The target is a dinitrogenase iron-molybdenum cofactor biosynthesis domain-containing protein.

Target sequence: MKRIALSTFNNRISSRLDSADEIQILTLKDKLVKKTETIRIIPSSPLDKIQQILELNPDVLICGGLTQLCDSKLKNSKINVIPWVKGNTEEVLKEFIEGRLSETELTSEKIN

Starting nanobody, numbered sequentially along the chain: QVQLVESGGGVVQTGDSLMLSCTVSGHTVEPWAMGWFRQTPRKQREFVAAITGLGGTTIYGNSVKGRFTVSRDNAKNMVYLRMNSLKPEDTAVYFCAVLLRITSAETEPSVYDYWGQGTQVTVSS

Backbone model:
Amino acid sequence: MKRIALSTFNNRISSRLDSADEIQILTLKDKLVKKTETIRIIPSSPLDKIQQILELNPDVLICGGLTQLCDSKLKNSKINVIPWVKGNTEEVLKEFIEGRLSETELTSEKIN
Amino acid sequence: QVQLVESGGGVVQTGDSLMLSCTVSGHTVEPWAMGWFRQTPRKQREFVAAITGLGGTTIYGNSVKGRFTVSRDNAKNMVYLRMNSLKPEDTAVYFCAVLLRITSAETEPSVYDYWGQGTQVTVSS
């Protein structure tokens, strides 16, 4: 079983992780959705929000933008973080399942 | 085992509206999507509409877009298809279906795991 967390707002990946109020967690087995949870993040400092996410202990975190400070805290965990993701939650999940979601693929339109 | 029962079919006139319902029972996992397909004799099943379980994203076939609305009620384990501005070419047996696995192929009947028995919709000229 694999637990996939997405930082969301209105069925989209939240543009910034530190402003996200909601984490959706899907428990998957071989592309089957075994469980879906919606968890409200208690309004707090950015680092306190990251600590709340760490305590959820997902296998993967799919999120939007994050600060260097938040990134450093997440890097010290076992969570596989896929940052800088944009789009509809369900489209992002489809890309993830098909192996096309990496920390750079959905943001490859970046300014050089 | 998952069981699906459609209801609400019937005979209506061109321009009428009709709402189909599908009761889903016996589920053991959360479905990725619940969909509606239709079939006339001697033709393959045509995708009509689907709604995903996670965010409620709706997908419509080109021939029904703007006229049909799919929705669901998770508390009642039901999915609905509201059909407005019906035309004779909408005449078909309508099937409710459940898709368990995450996929991009929600419009393909072959990926759906469970099917209802179908309900007839007939639109008179």
């Amino acid at each position: 079983m694999k637990r996939i967390a997405l930082s969301t707002f209105n069925n989209r990946i939240s543009s910034r992780l530190d402003s996200a109020d909601e984490i959706q967690i899907l428990t998957l087995k071989d592309k089957l959705v075994k469980k879906t949870e919606t968890i409200r993040i208690i309004p707090s400092s950015p680092l306190d929000k990251i600590q709340q996410i760490l305590e959820l202990n997902p296998d993967v975190l799919i999120c939007g933008g994050l600060t260097q400070l938040c990134d450093s805290k997440l890097k010290n965990s076992k969570i596989n973080v896929i940052p800088w993701v944009k789009g509809n939650t369900e489209e992002v999940l489809k890309e993830f399942i098909e192996g096309r979601l990496s920390e750079t693929e959905l943001t490859s339109e970046k300014i050089n | 085992q998952v069981q699906l029962v459609e209801s609400g079919g019937g005979v209506v006139q061109t321009g009428d509206s009709l709402m189909l319902s599908c009761t889903v029972s016996g589920h053991t996992v959360e479905p990725w999507a619940m969909g509606w397909f239709r079939q006339t004799p001697r033709k393959q099943r045509e995708f009509v509409a689907a709604i995903t379980g996670l965010g409620g994203t709706t997908i419509y076939g080109n021939s029904v877009k703007g006229r049909f609305t799919v929705s669901r009620d998770n508390a009642k384990n039901m999915v609905y298809l509201r059909m407005n501005s019906l035309k004779p070419e909408d005449t078909a047996v309508y099937f409710c279906a459940v898709l368990l696995r995450i996929t991009s192929a929600e419009t393909e009947p072959s990926v759906y795991d469970y099917w209802g028995q179908g309900t007839q919709v007939t639109v008179s000229s």

All structures and binding outcomes here are predicted; none is measured.

## Mutant 1: E30->S

Binder E30, in CDR1, pairs backbones with target V33, rests against K35 and hydrogen-bonds to T36. Is E30->S favourable or unfavourable for binding?

Neither; it is predicted to be neutral, and the starting design remains the baseline. Serine only grazes target V33 and T36, but binder L54 gains contact with target T36, and binder L100 a backbone hydrogen bond with target V33. These gains may offset the loss.

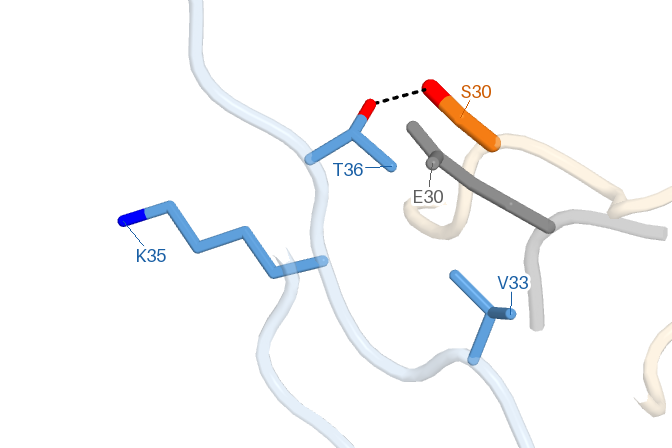
E30->S beside target V33, K35 and T36, with the old side chain gray, the new one orange and target residues blue. The close-ups each come from a single predicted structure, whose polar contacts are dashed; some don't hold up in repeat predictions, and the text doesn't count them.

## Mutant 2: S104->R

Binder S104, in CDR3, hydrogen-bonds to target E98. Relative to the baseline, is S104->R a tighter or a looser binder?

Tighter, by prediction, and it becomes the baseline. Arginine forms salt bridges with target E91, E95 and E98 and lies against K94 and E98. Reaching this acidic cluster probably outweighs repulsion from nearby target R100.

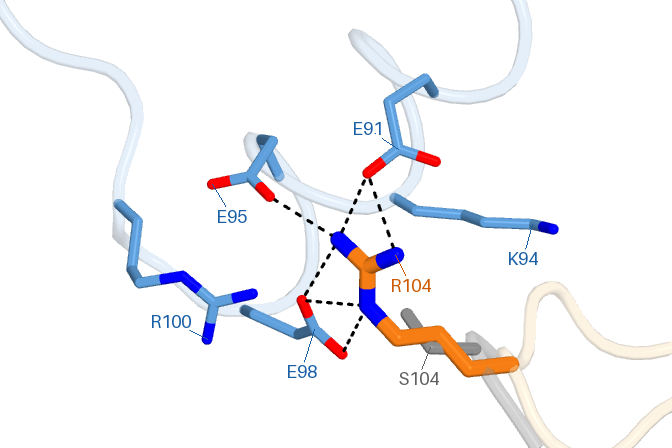
S104->R with target E91, K94, E95, E98 and R100.

## Mutant 3: G55->D

The backbone of binder G55, in CDR2, hydrogen-bonds to target N11 and E90. Would G55->D outcompete the baseline for the target?

No, it is predicted to lose badly, and the binder cannot be reliably placed. A likely cause is the new negative charge beside target E90.

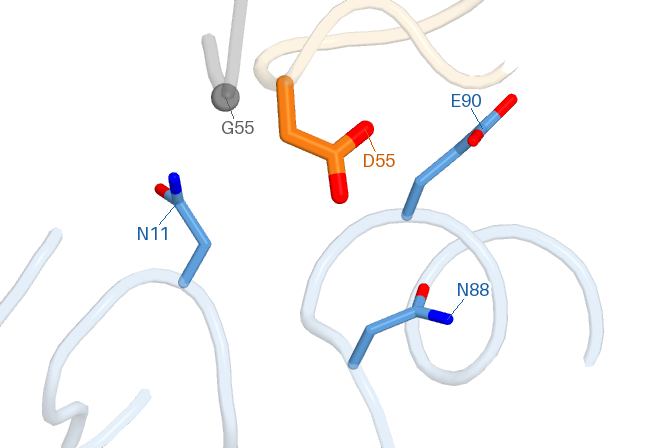
G55->D with target N11, N88 and E90.

## Mutant 4: I102->W + R104->L

In CDR3, binder I102 nestles against target L28, V33, K94 and I97 and pairs backbones with K31, while binder R104 bridges the acidic cluster. Does I102->W + R104->L favour or disfavour binding?

It strongly disfavours predicted binding, leaving no trustworthy complex. Tryptophan may be too bulky and leucine cannot form salt bridges, but this mutant does not separate their effects.

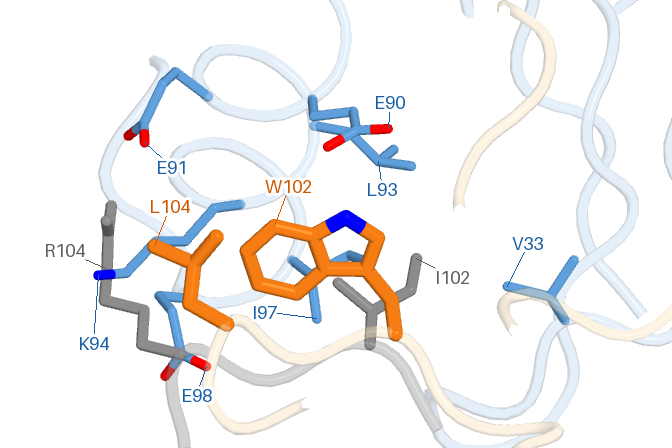
I102->W + R104->L with target V33, E91, K94, I97 and E98.

## Mutant 5: E30->W + I102->L

In the current baseline, binder E30 only brushes target V33 and T36, and binder I102 occupies the hydrophobic patch around target V33 and I97. Does E30->W + I102->L bind more tightly or more loosely?

Far more loosely, the prediction says, with no dependable placement. The large ring, leucine's different branching, or both could spoil the fit.

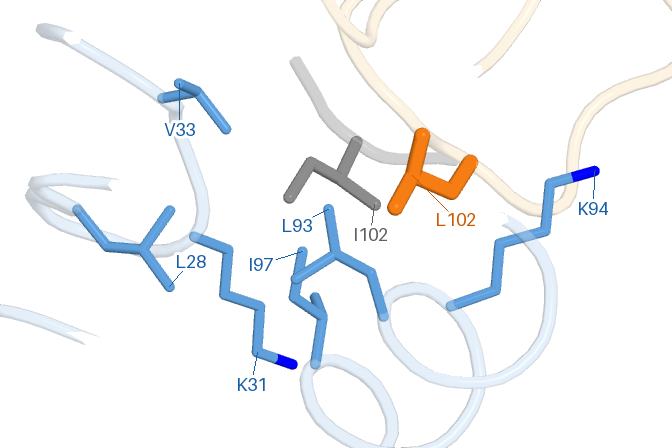
The I102->L change with target L28, V33, K94 and I97.

## Mutant 6: R104->E

Binder R104 pairs with target E91, E95 and E98, although it sits near the like charge of target R100. Would R104->E outcompete the baseline?

No, it is expected to lose by a wide margin, and no convincing complex emerges. Repulsion from the target's glutamates probably overwhelms any attraction to its R100.

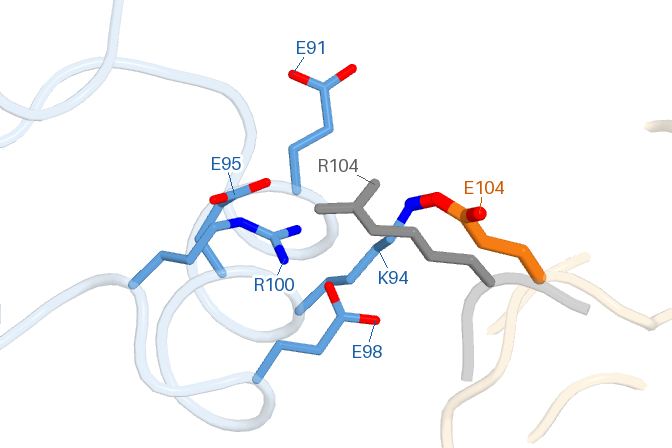
R104->E with target E91, E95, E98 and R100.

## Mutant 7: L54->Y + L100->A

Binder L54, in CDR2, touches target L26 and E90; binder L100, in CDR3, pairs backbones with target V33. Is L54->Y + L100->A favourable or unfavourable?

Unfavourable, as computed. Alanine keeps the backbone bond, while tyrosine lies against target T36 instead. Binder I102 gains contact with target L93, but binder T52 stops leaning on target E90, and binder G55 loses its bond to target N11. CDR2 may be displaced, though either change could contribute.

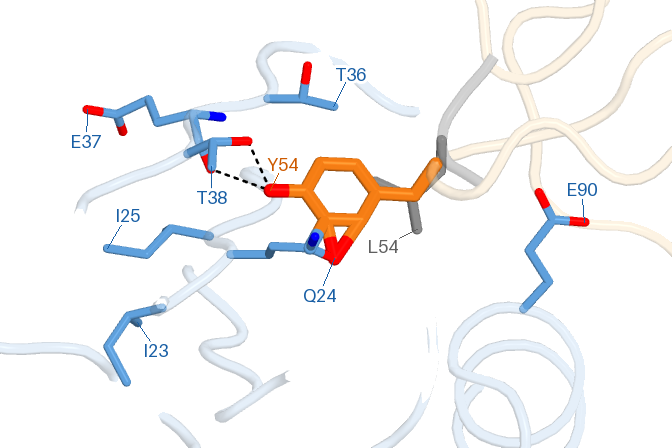
The L54->Y change with target Q24, T36 and E90.

## Mutant 8: L54->Y

Binder L54 sits against target L26 and E90. Is L54->Y alone a tighter or a looser binder than the baseline?

Looser, by prediction, so tyrosine is costly even without the alanine. It touches target L26 and T36 but no longer E90, and binder G56 loses its backbone bond to that glutamate. The ring probably fits this corner less well than leucine.

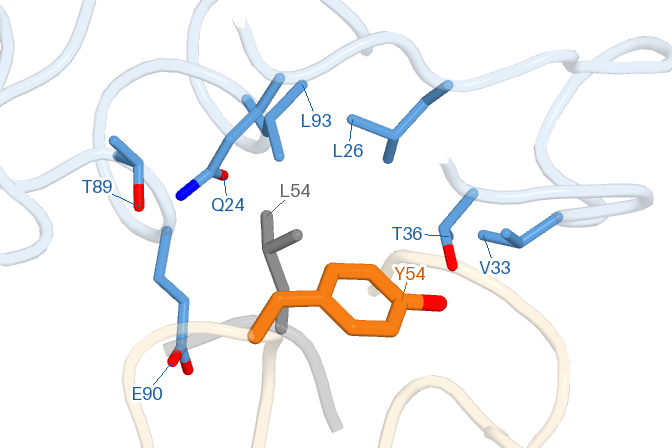
L54->Y with target L26, T36 and E90.

## Mutant 9: G55->N + L99->I

Binder G55 bonds through its backbone to target N11 and E90; binder L99, in CDR3, has no lasting target contact. Would G55->N + L99->I outcompete the baseline?

Yes, it is predicted to, and both changes enter the baseline. Asparagine keeps the backbone bond to target E90, rests against N11 and E90, and hydrogen-bonds to T89. Isoleucine makes no stable contact. Binder E30 regains its bond to target T36, while binder G56 loses its bond to target E90. A neutral amide plausibly suits this spot where aspartate's charge does not, but neither change is tested alone.

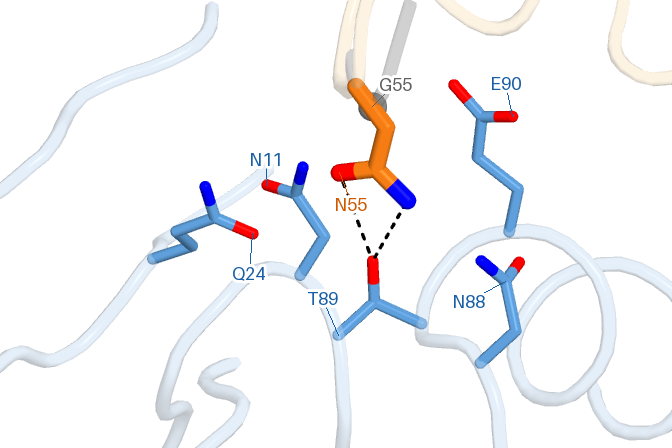
The G55->N change with target N11, N88, T89 and E90.

## Mutant 10: W32->F

Binder W32, in CDR1, lies against E90, L93 and K94 on a target helix. Is W32->F favourable or unfavourable for binding?

Strongly unfavourable in the prediction. Phenylalanine keeps only the contact with target K94, suggesting that the smaller ring cannot span this helical surface.

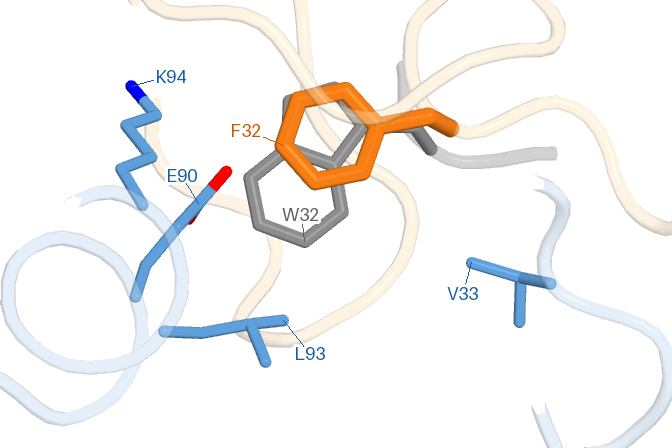
W32->F with target V33, E90, L93 and K94.

## Mutant 11: G53->Q

Binder G53, in CDR2, has no persistent contact with the target. Does G53->Q bind more tightly or more loosely?

Neither; predicted affinity roughly matches the baseline, which stays unchanged. Glutamine finds no lasting partner either, which may be why it matters so little.

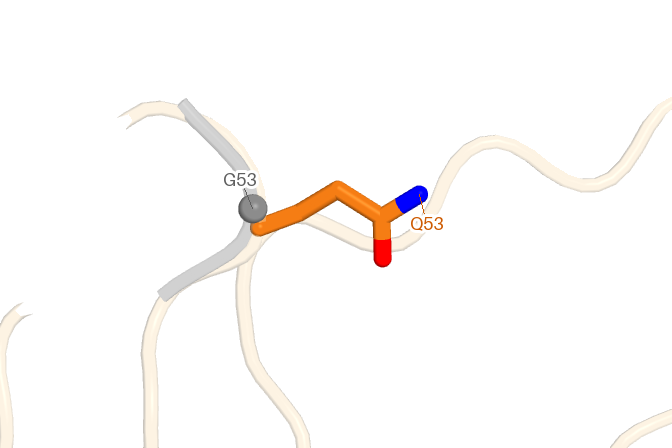
G53->Q, with no target residue close enough to draw.

## Mutant 12: R104->L

Binder R104 still forms salt bridges with target E91, E95 and E98. Would R104->L alone outcompete the baseline?

No, it is expected to lose. Leucine touches only target K94, and the missing salt bridges are the likely cost. The setback is milder than in mutant 4, hinting that I102->W adds damage there, although the baselines differ.

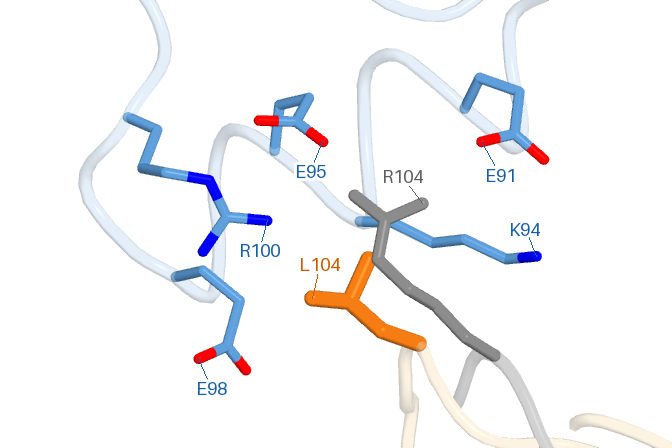
R104->L with target E91, K94, E95 and E98.

## Mutant 13: P31->I

Binder P31, in CDR1, makes no sustained target contact. Is P31->I favourable or unfavourable?

Favourable, as modelled, and it joins the baseline. Isoleucine makes no sustained contact either. Binder L54 gains a backbone bond to target E90, and binder E30 loses its bond to target T36. These contacts do not clearly explain the gain; removing proline may let the loop settle differently.

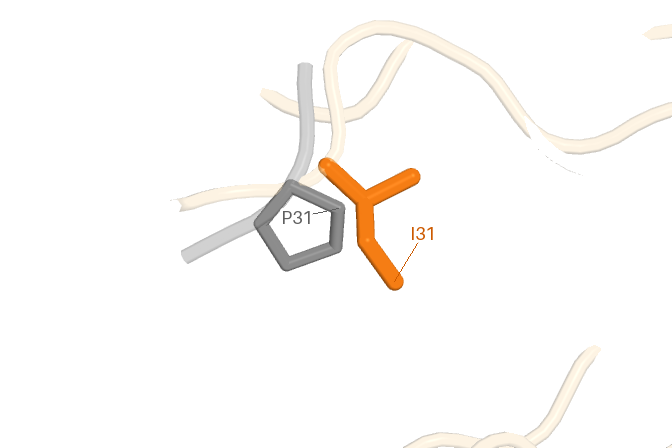
P31->I, with no target residue near enough to show.

## Mutant 14: I102->Y

Binder I102 pairs backbones with target K31 and tucks against V33, K94 and I97. Is I102->Y a tighter or a looser binder?

Much looser, by prediction, with no reliable bound arrangement. A patch that suits compact, branched isoleucine probably cannot accommodate a long ring with a polar tip.

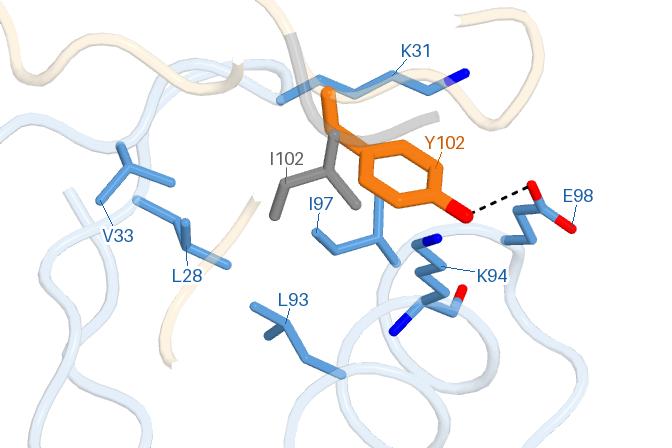
I102->Y with target K31, V33, K94 and I97.

## Mutant 15: E106->Y

Binder E106, in CDR3, forms a salt bridge with target K94. Would E106->Y outcompete the baseline?

No, it is predicted to lose. Tyrosine merely skims target E90. Binder W32 trades target K94 for V33, binder L54 loses its bond to target E90, and binder R104 its bridge to target E95. New bonds from binder E30 to target T36 apparently cannot compensate. The original charge pair may help steady the wider interface.

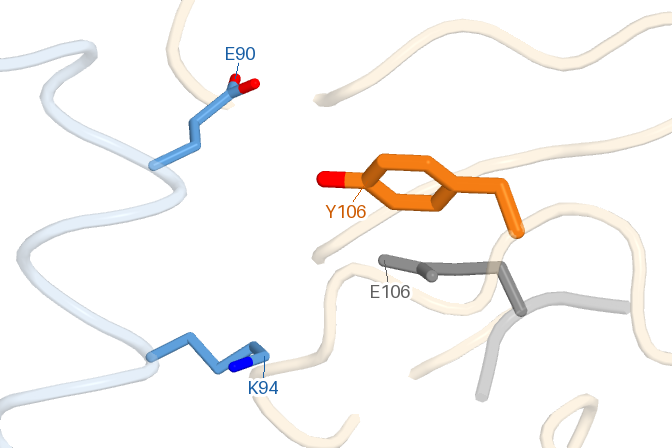
E106->Y with target E90 and K94.

## Mutant 16: T28->W + W32->N

In CDR1, binder T28 just reaches target K34, while binder W32 covers target E90, L93 and K94. Does T28->W + W32->N favour or disfavour binding?

It strongly disfavours computed binding, and the binder's placement is uncertain. Given mutant 10, losing the large ring at binder position 32 is a likely cause, though T28->W may contribute.

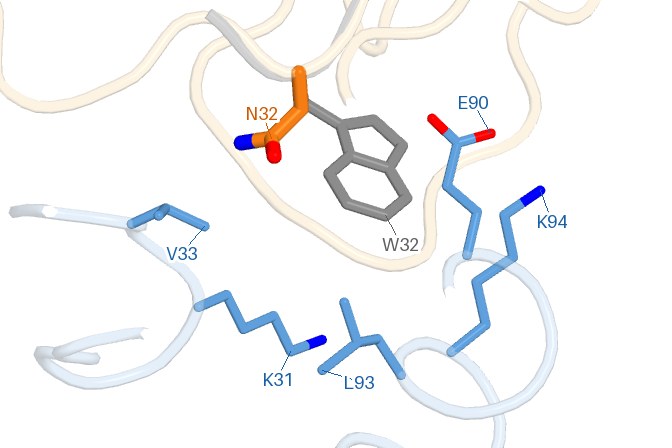
The W32->N change, overlaid on the earlier design's pose, with target E90, L93 and K94.

## Mutant 17: E30->Q + I102->T

Binder E30 touches and pairs backbones with target V33; binder I102 contacts target K31, V33, K94 and I97. Does E30->Q + I102->T bind more tightly or more loosely?

Far more loosely, as predicted, without a credible complex. Smaller, polar threonine may leave the hydrophobic patch poorly covered, but glutamine's part is not isolated.

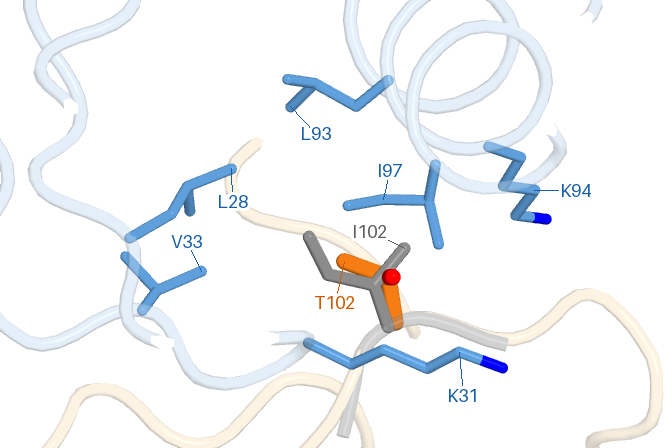
The I102->T change, overlaid on the earlier design's pose, with target K31, V33, K94 and I97.

## What the predictions favour

The best design is mutant 13, carrying P31->I + G55->N + L99->I + S104->R. It is predicted to bind far better than the start, with a confidently modelled interface.

Final sequence: QVQLVESGGGVVQTGDSLMLSCTVSGHTVEIWAMGWFRQTPRKQREFVAAITGLNGTTIYGNSVKGRFTVSRDNAKNMVYLRMNSLKPEDTAVYFCAVILRITRAETEPSVYDYWGQGTQVTVSS

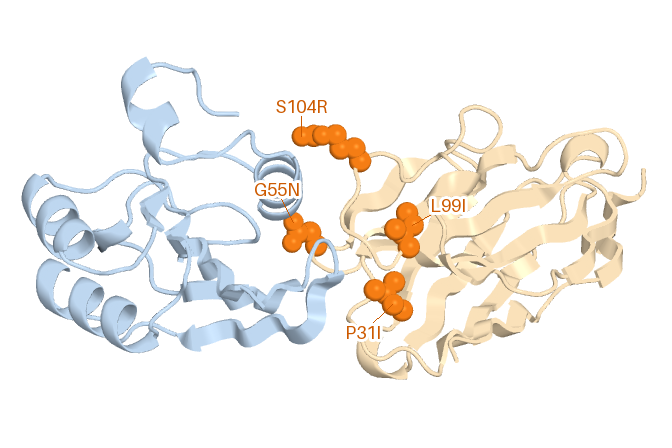
The final complex, with the target pale blue, the binder pale orange and side chains that differ from the start as orange spheres.

The predictions favour a closely fitted hydrophobic centre: binder W32 spanning target E90, L93 and K94, and binder I102 against target V33, K94 and I97. Backbone bonds from binder E30 and I102 to target V33 and K31 secure the edge. Around this centre, they favour complementary charges, with binder R104 facing target E91, E95 and E98, and binder E106 facing target K94.

In CDR2, they favour uncharged residues that hydrogen-bond to target E90 through side chain or backbone, as binder T52, L54, N55 and T57 do. Isoleucine is preferred to proline at binder position 31, despite making no lasting contact.

On the binder, the predictions argue against a smaller side chain at 32, tyrosine at 54 or 102, negative charge at 55 or 104, and giving up the salt bridges at 104 or 106. Every mutant that replaces binder I102 fares far worse, though only tyrosine is tested alone.